Client: My target is the designed protein DA05R1: ADENIAKFEKAYKKAEELNQGELMGRALYNIGLEKNKMGKAREAAEYFFRAAIVFYKEHDTDGLRRAAKSLKEAITAIPEEEGRKEAKEMAKKAEEWLQAEQNN

My starting nanobody, numbered sequentially like the target, is: QVQLVESGGGLVRPGGSLRLSCAASGSISRFFALGWYRQAPGKQRELVARILLDGITAYADSVKGRFTISRDNAKNAVYLQMNSLKPEDTAVYYCNAESMASPDLQYWGQGTQVTVSS

Predicted complex (target, then binder):
Amino acid sequence: ADENIAKFEKAYKKAEELNQGELMGRALYNIGLEKNKMGKAREAAEYFFRAAIVFYKEHDTDGLRRAAKSLKEAITAIPEEEGRKEAKEMAKKAEEWLQAEQNN
Amino acid sequence: QVQLVESGGGLVRPGGSLRLSCAASGSISRFFALGWYRQAPGKQRELVARILLDGITAYADSVKGRFTISRDNAKNAVYLQMNSLKPEDTAVYYCNAESMASPDLQYWGQGTQVTVSS
């Protein structure tokens, strides 16, 4: 799990250097998945939100849809004292972006 | 590789106002979050205010209603408007930026002193 995260972090940096936004979003999304597997739901939600931001800027509707869904699913595993409310705000924002991309 | 430089600190009487500025050497639109932290002598550094890339803000309970964080992406700057200052607000204030890549990759300014005293 930690080795996979390090590989995705390197992939993010390479994609950023090459201005490849979709690859940046995919790297962040994959880190979110690894955090979920580790039981770190709050961290996973933040990585899914990071990915959603990138996918939205890139108009990658499929990526945005996937990130928004994963973010929403992660919320149920976040203890209330660990910022579940903030994660709900992130999920609401990602859903708003997804609706905007689907209507255009 | 990103430098953050705070300014606007100083001495102010209780009830007064100050506006802190943080200038970044690179584009702040790449950061997931920008914020202000403060540290009083003998205390741990604590979050004061945080603003996410999309505009979501968070504040410490002790400053809600008195402080306002804002950002200006065109000027690569983040601001903290501090009103109704109290002696307990006395601290060194640090600008912070959290990378989009990881919450463990953060950049810190050198700090600016705020002193609230009669």

Consultant: Every structure and outcome here is predicted, and none is measured.

Client: The binder's Leu52, in CDR2, grazes target Phe49. Does L52F retain, exceed or fall short of the starting binding?

Consultant: It is predicted to fall short. No reliable pose emerges, so the cause is uncertain, but the ring may be too bulky.

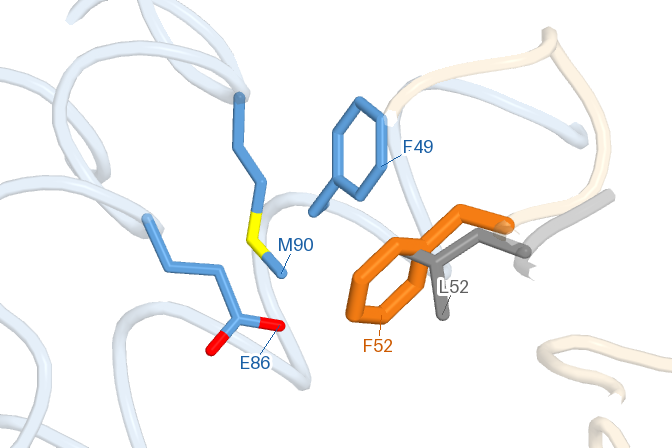
L52F near target Phe49, Glu86 and Met90, with the old side chain gray, the new one orange and target residues blue. Only one of the repeated predictions is pictured each time, with dashes for its possible hydrogen bonds; a bond that most other predictions lack is treated as absent in the text.

Client: Glu98, in the binder's CDR3, forms a salt bridge with target Arg50 but lies near target Glu46, a like charge. What does E98W do to the complex?

Consultant: It greatly weakens the predicted complex and leaves the pose uncertain. Trading a charge partner for a bulky ring probably costs more than easing the repulsion gains.

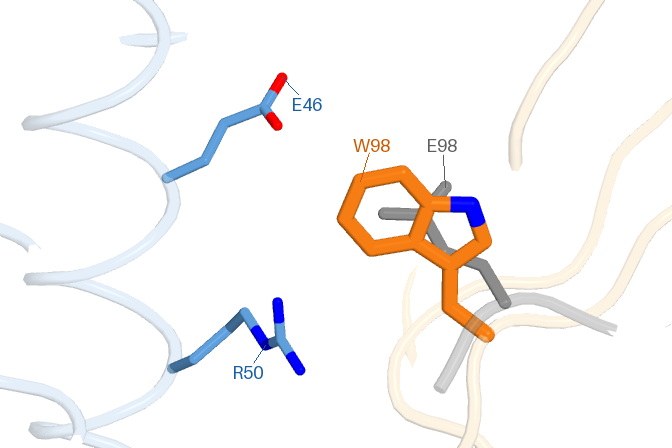
E98W with target Glu46 and Arg50.

Client: Back at binder Leu52 and its faint contact with target Phe49, would I regret ordering L52I?

Consultant: No, predicted binding improves, making this the best design so far. Ile52 rests against target Phe49 and Glu86, so branching nearer the backbone seems to fit better.

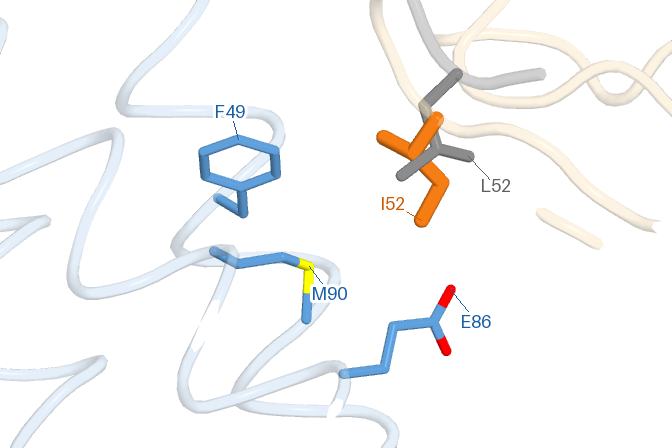
L52I with target Phe49, Glu86 and Met90.

Client: Binder Ser102, in CDR3, only brushes target Glu9, Tyr47 and Arg50. Would adding S102R strengthen the grip?

Consultant: No, the modelled grip weakens. Arg102 lies against target Glu9 without forming a salt bridge, so its charge may go unrewarded.

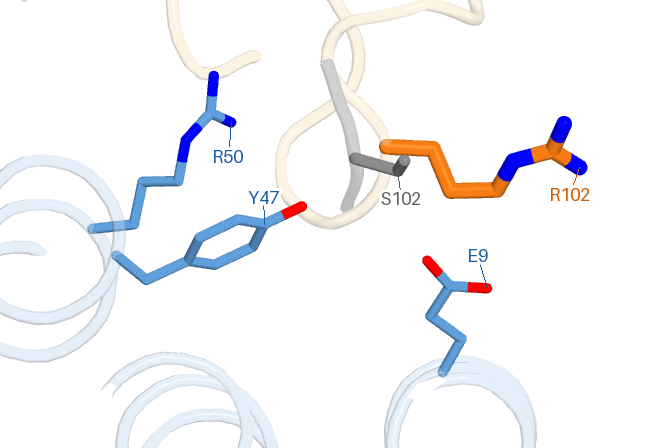
S102R with target Glu9, Tyr47 and Arg50.

Client: The binder's Ile56, in CDR2, sits against target Phe49, Glu89 and Met90. What would you anticipate from I56T?

Consultant: A decline in predicted binding. Thr56 hydrogen-bonds to target Lys93 but gives up those contacts, and binder Arg50 loses its salt bridge to target Glu46. This patch apparently prefers a larger hydrophobic side chain.

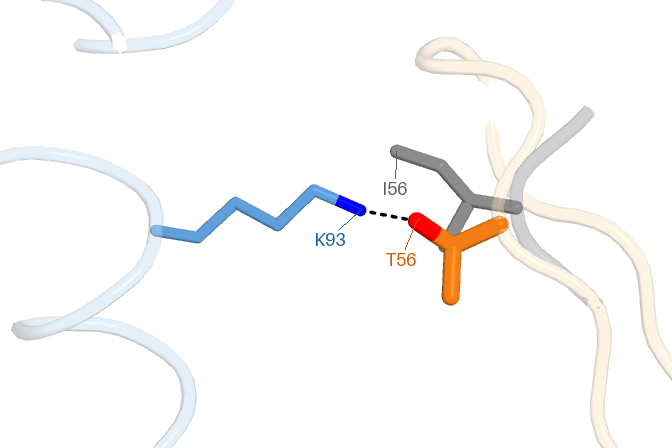
I56T with target Lys93, the old binder overlaid on the new pose.

Client: In the best design so far, CDR2 residues Asp54 and Ala58 make no lasting target contact. Does D54Y+A58S compromise recognition?

Consultant: No, predicted recognition improves, and both mutations carry forward. Tyr54 meets target Ile53 and Trp97, and Ser58 meets target Glu86, although binder Glu98 loses its salt bridge. An aromatic ring plausibly suits that hydrophobic surface, but neither mutation can be credited alone.

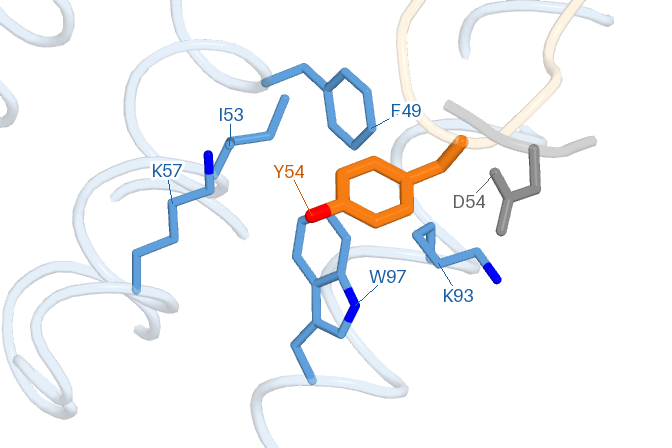
D54Y with target Phe49, Ile53, Lys57, Lys93 and Trp97.

Client: Binder Pro103, in CDR3, leans on target Tyr47. How does P103S compare with the best design so far?

Consultant: It exceeds it in predicted binding and takes its place. A backbone hydrogen bond links Ser103 to target Tyr47, replacing one from binder Ala101, and Glu98 regains its bridge to target Arg50. Removing proline's constraint may let the loop settle.

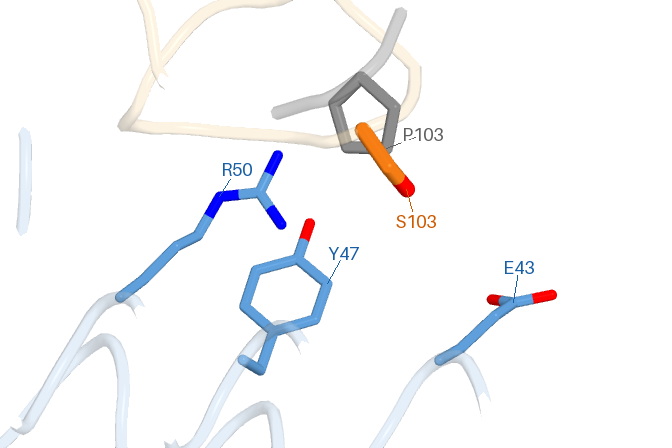
P103S with target Glu43, Tyr47 and Arg50.

Client: Binder Met100, in CDR3, touches target Arg50 and forms a backbone hydrogen bond with it. What does M100D do to the complex?

Consultant: It weakens it in the model. The hydrogen bond survives, but the packing goes and no salt bridge appears. Methionine's long nonpolar chain seems more useful here than a negative charge.

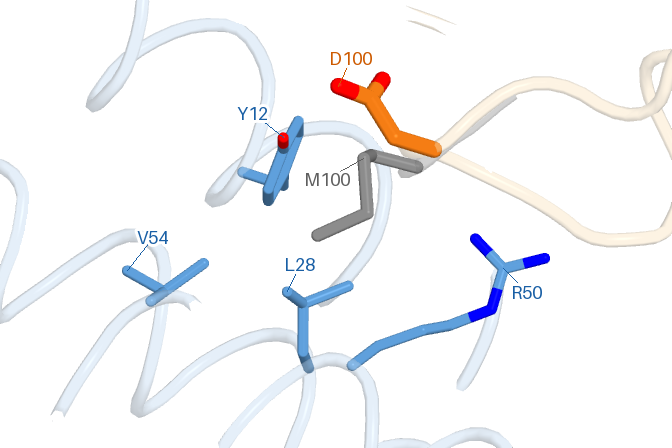
M100D with target Tyr12, Leu28, Arg50 and Val54.

Client: Binder Ser103 has that backbone bond to target Tyr47. Is S103N an order I'd regret?

Consultant: Probably, as predicted binding gets worse. Asn103 loses the bond and only skims target Glu9. The larger side chain may keep the loop from seating.

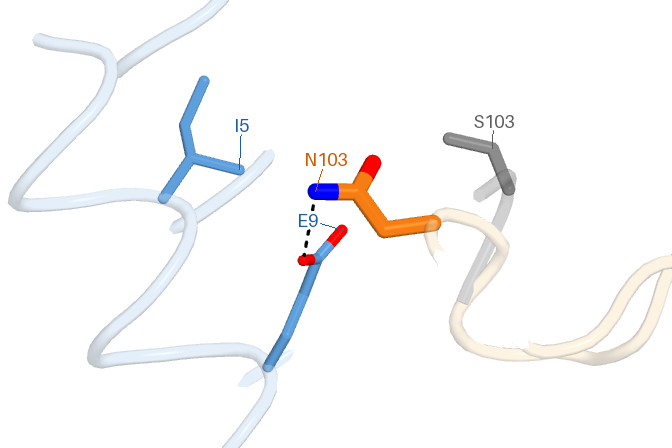
S103N with target Ile5 and Glu9, the old binder superimposed on the new pose.

Client: Binder Ser102 now contacts target Glu9 and hydrogen-bonds to it. Would S102R strengthen the grip in this setting?

Consultant: No, predicted binding stays roughly level, so serine remains. This time Arg102 does form a salt bridge with Glu9, perhaps just repaying the lost hydrogen bond. The same mutation can fare differently once its neighbors change.

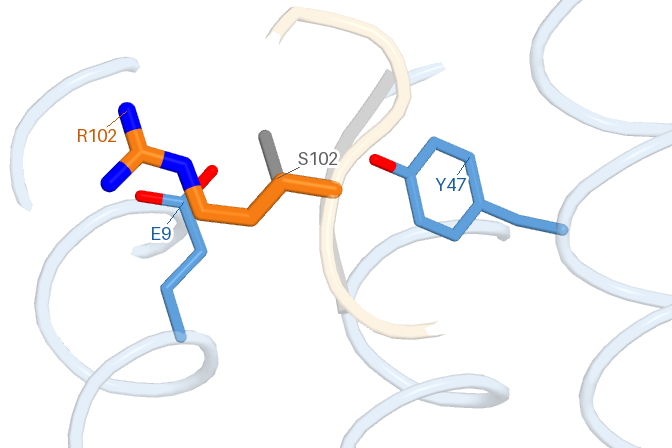
S102R with target Glu9 and Tyr47.

Client: Binder Leu53, in CDR2, touches target Ile53, while Ser103 bonds to target Tyr47. What would you expect from L53Q+S103F?

Consultant: A steep predicted decline. Gln53 still touches target Ile53, and Phe103 lies against target Ile31 and Tyr47, but the hydrogen bonds at binder positions 102 and 103 vanish. Those losses may matter, though either mutation could be responsible.

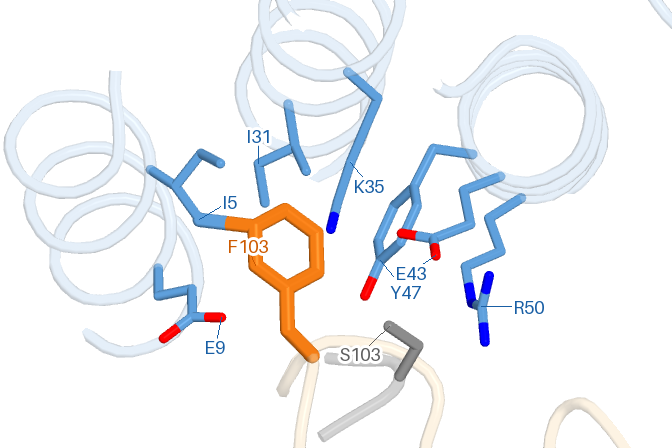
S103F with target Ile5, Glu9, Ile31, Lys35, Glu43, Tyr47 and Arg50.

Client: The binder's Ala101, in CDR3, rests on target Tyr12. Does A101V compromise recognition?

Consultant: No, predicted recognition is essentially unaffected, and alanine stays. Val101 reaches target Glu9 and Lys13 as well as Tyr12, so there seems to be room, but the extra contact brings no clear gain.

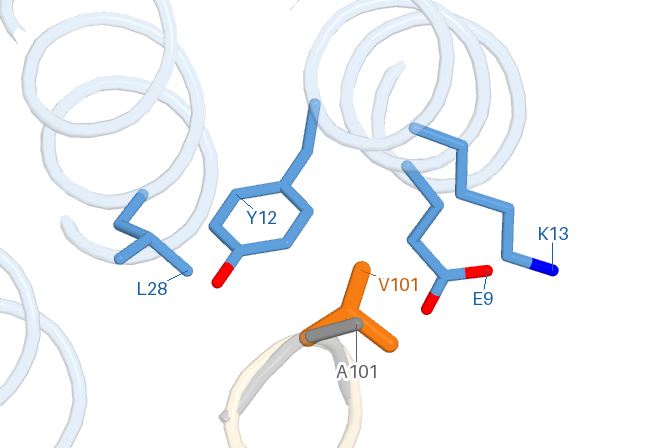
A101V with target Glu9, Tyr12, Lys13 and Leu28.

Client: Binder Phe32, in CDR1, nestles among target Glu46, Phe49, Arg50 and Ile53. Does F32E match the best design so far?

Consultant: Its predicted binding falls far short. Glu32 keeps target Ile53 and forms a salt bridge with target Lys57, but the pose shifts and binder Tyr54 loses its contacts. The ring probably anchors the interface in a way a charge cannot.

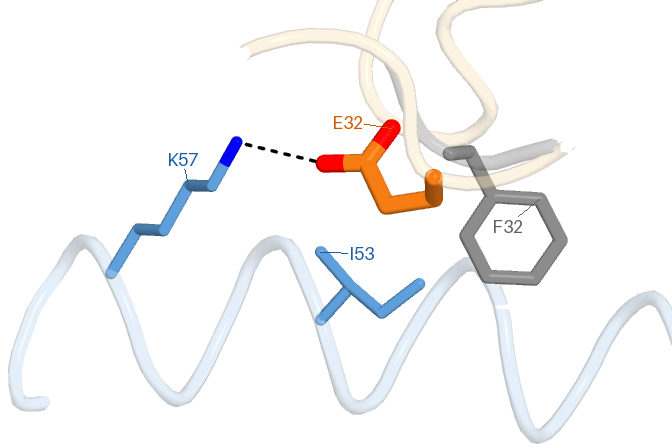
F32E with target Ile53 and Lys57, the old binder overlaid on the new pose.

Client: The binder's own Arg50, in CDR2, pairs with target Glu46 but sits near the positive target Arg42. What does R50H do to the complex?

Consultant: The predictions show a weaker complex. His50 hydrogen-bonds to target Glu86, but the salt bridge goes, as does binder Ser58's contact with Glu86. The bridge appears worth the nearby repulsion.

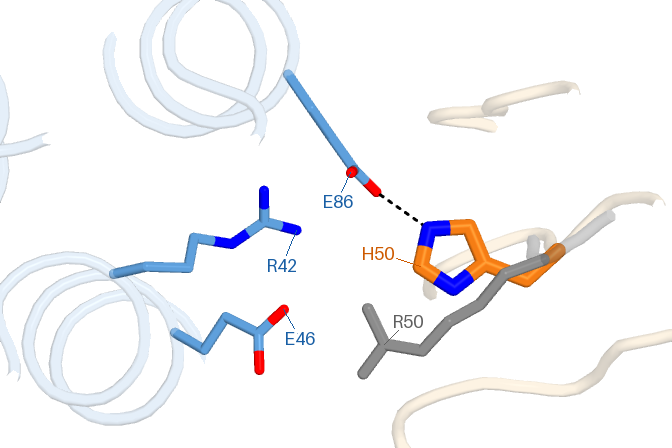
R50H with target Arg42, Glu46 and Glu86.

Client: Binder Ile52 presses on target Phe49. Would I regret I52N?

Consultant: Very likely, since predicted binding gets much worse. Asn52 hardly reaches target Phe49 and Met90, and binder Ile56 also loses Phe49, though Tyr54 picks it up. A polar amide seems ill suited to this hydrophobic spot.

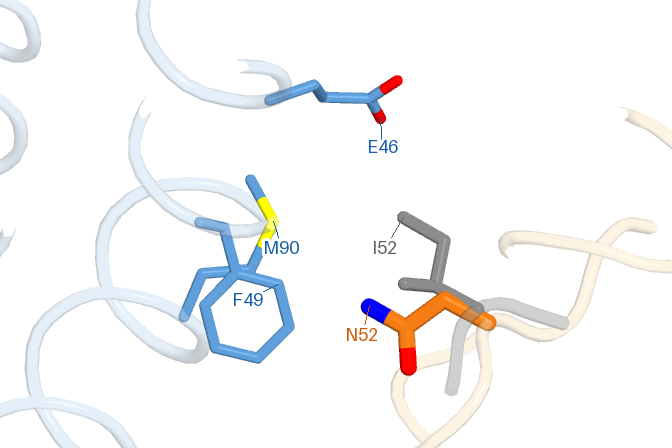
I52N with target Glu46, Phe49 and Met90.

Client: Binder Phe32 touches target Glu46, Phe49, Arg50 and Ile53, and binder Leu53 shares that Ile53. Would F32L+L53P strengthen the grip?

Consultant: No, the computed grip weakens. Leu32 keeps only target Glu46 and Arg50. Pro53 still touches target Ile53, but binder Tyr54 no longer does. The smaller leucine or a proline-stiffened loop could each explain it.

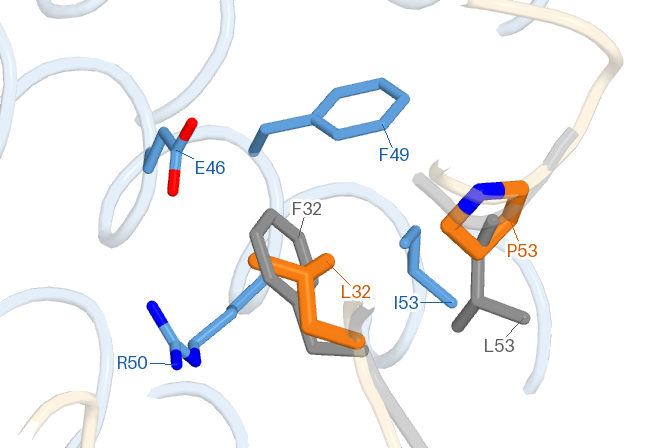
F32L+L53P with target Glu46, Phe49, Arg50 and Ile53.

Client: Which design comes out best overall?

Consultant: The one combining L52I+D54Y+A58S+P103S, which has a confidently modelled interface and is predicted to bind far better than the start: QVQLVESGGGLVRPGGSLRLSCAASGSISRFFALGWYRQAPGKQRELVARIILYGITSYADSVKGRFTISRDNAKNAVYLQMNSLKPEDTAVYYCNAESMASSDLQYWGQGTQVTVSS

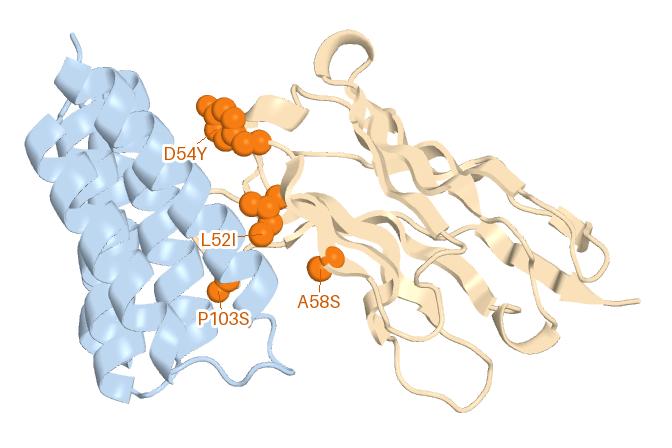
The final complex, with the target pale blue, the binder pale orange and side chains that differ from the start as orange spheres.

Client: So what does this target want from a binder?

Consultant: The predictions favor hydrophobic cover for the helical surface around target Phe49, Ile53, Met90 and Trp97. On the binder, that means an aromatic Phe32 and branched Ile52 and Ile56, alongside Leu53 and Tyr54, the last supported only together with Ser58.

They also favor two salt bridges, binder Arg50 to target Glu46 and binder Glu98 to target Arg50. In CDR3, they prefer Met100 against target Arg50 and a small Ser103 whose backbone bonds to target Tyr47. Position 101 accepts alanine or valine, and arginine at best matches Ser102 beside target Glu9.

They argue against polar or charged replacements at binder positions 32, 52, 56 and 100, bulky rings at 52 and 98, and proline or asparagine at 103. In these models, a new hydrogen bond or salt bridge does not make up for lost hydrophobic packing.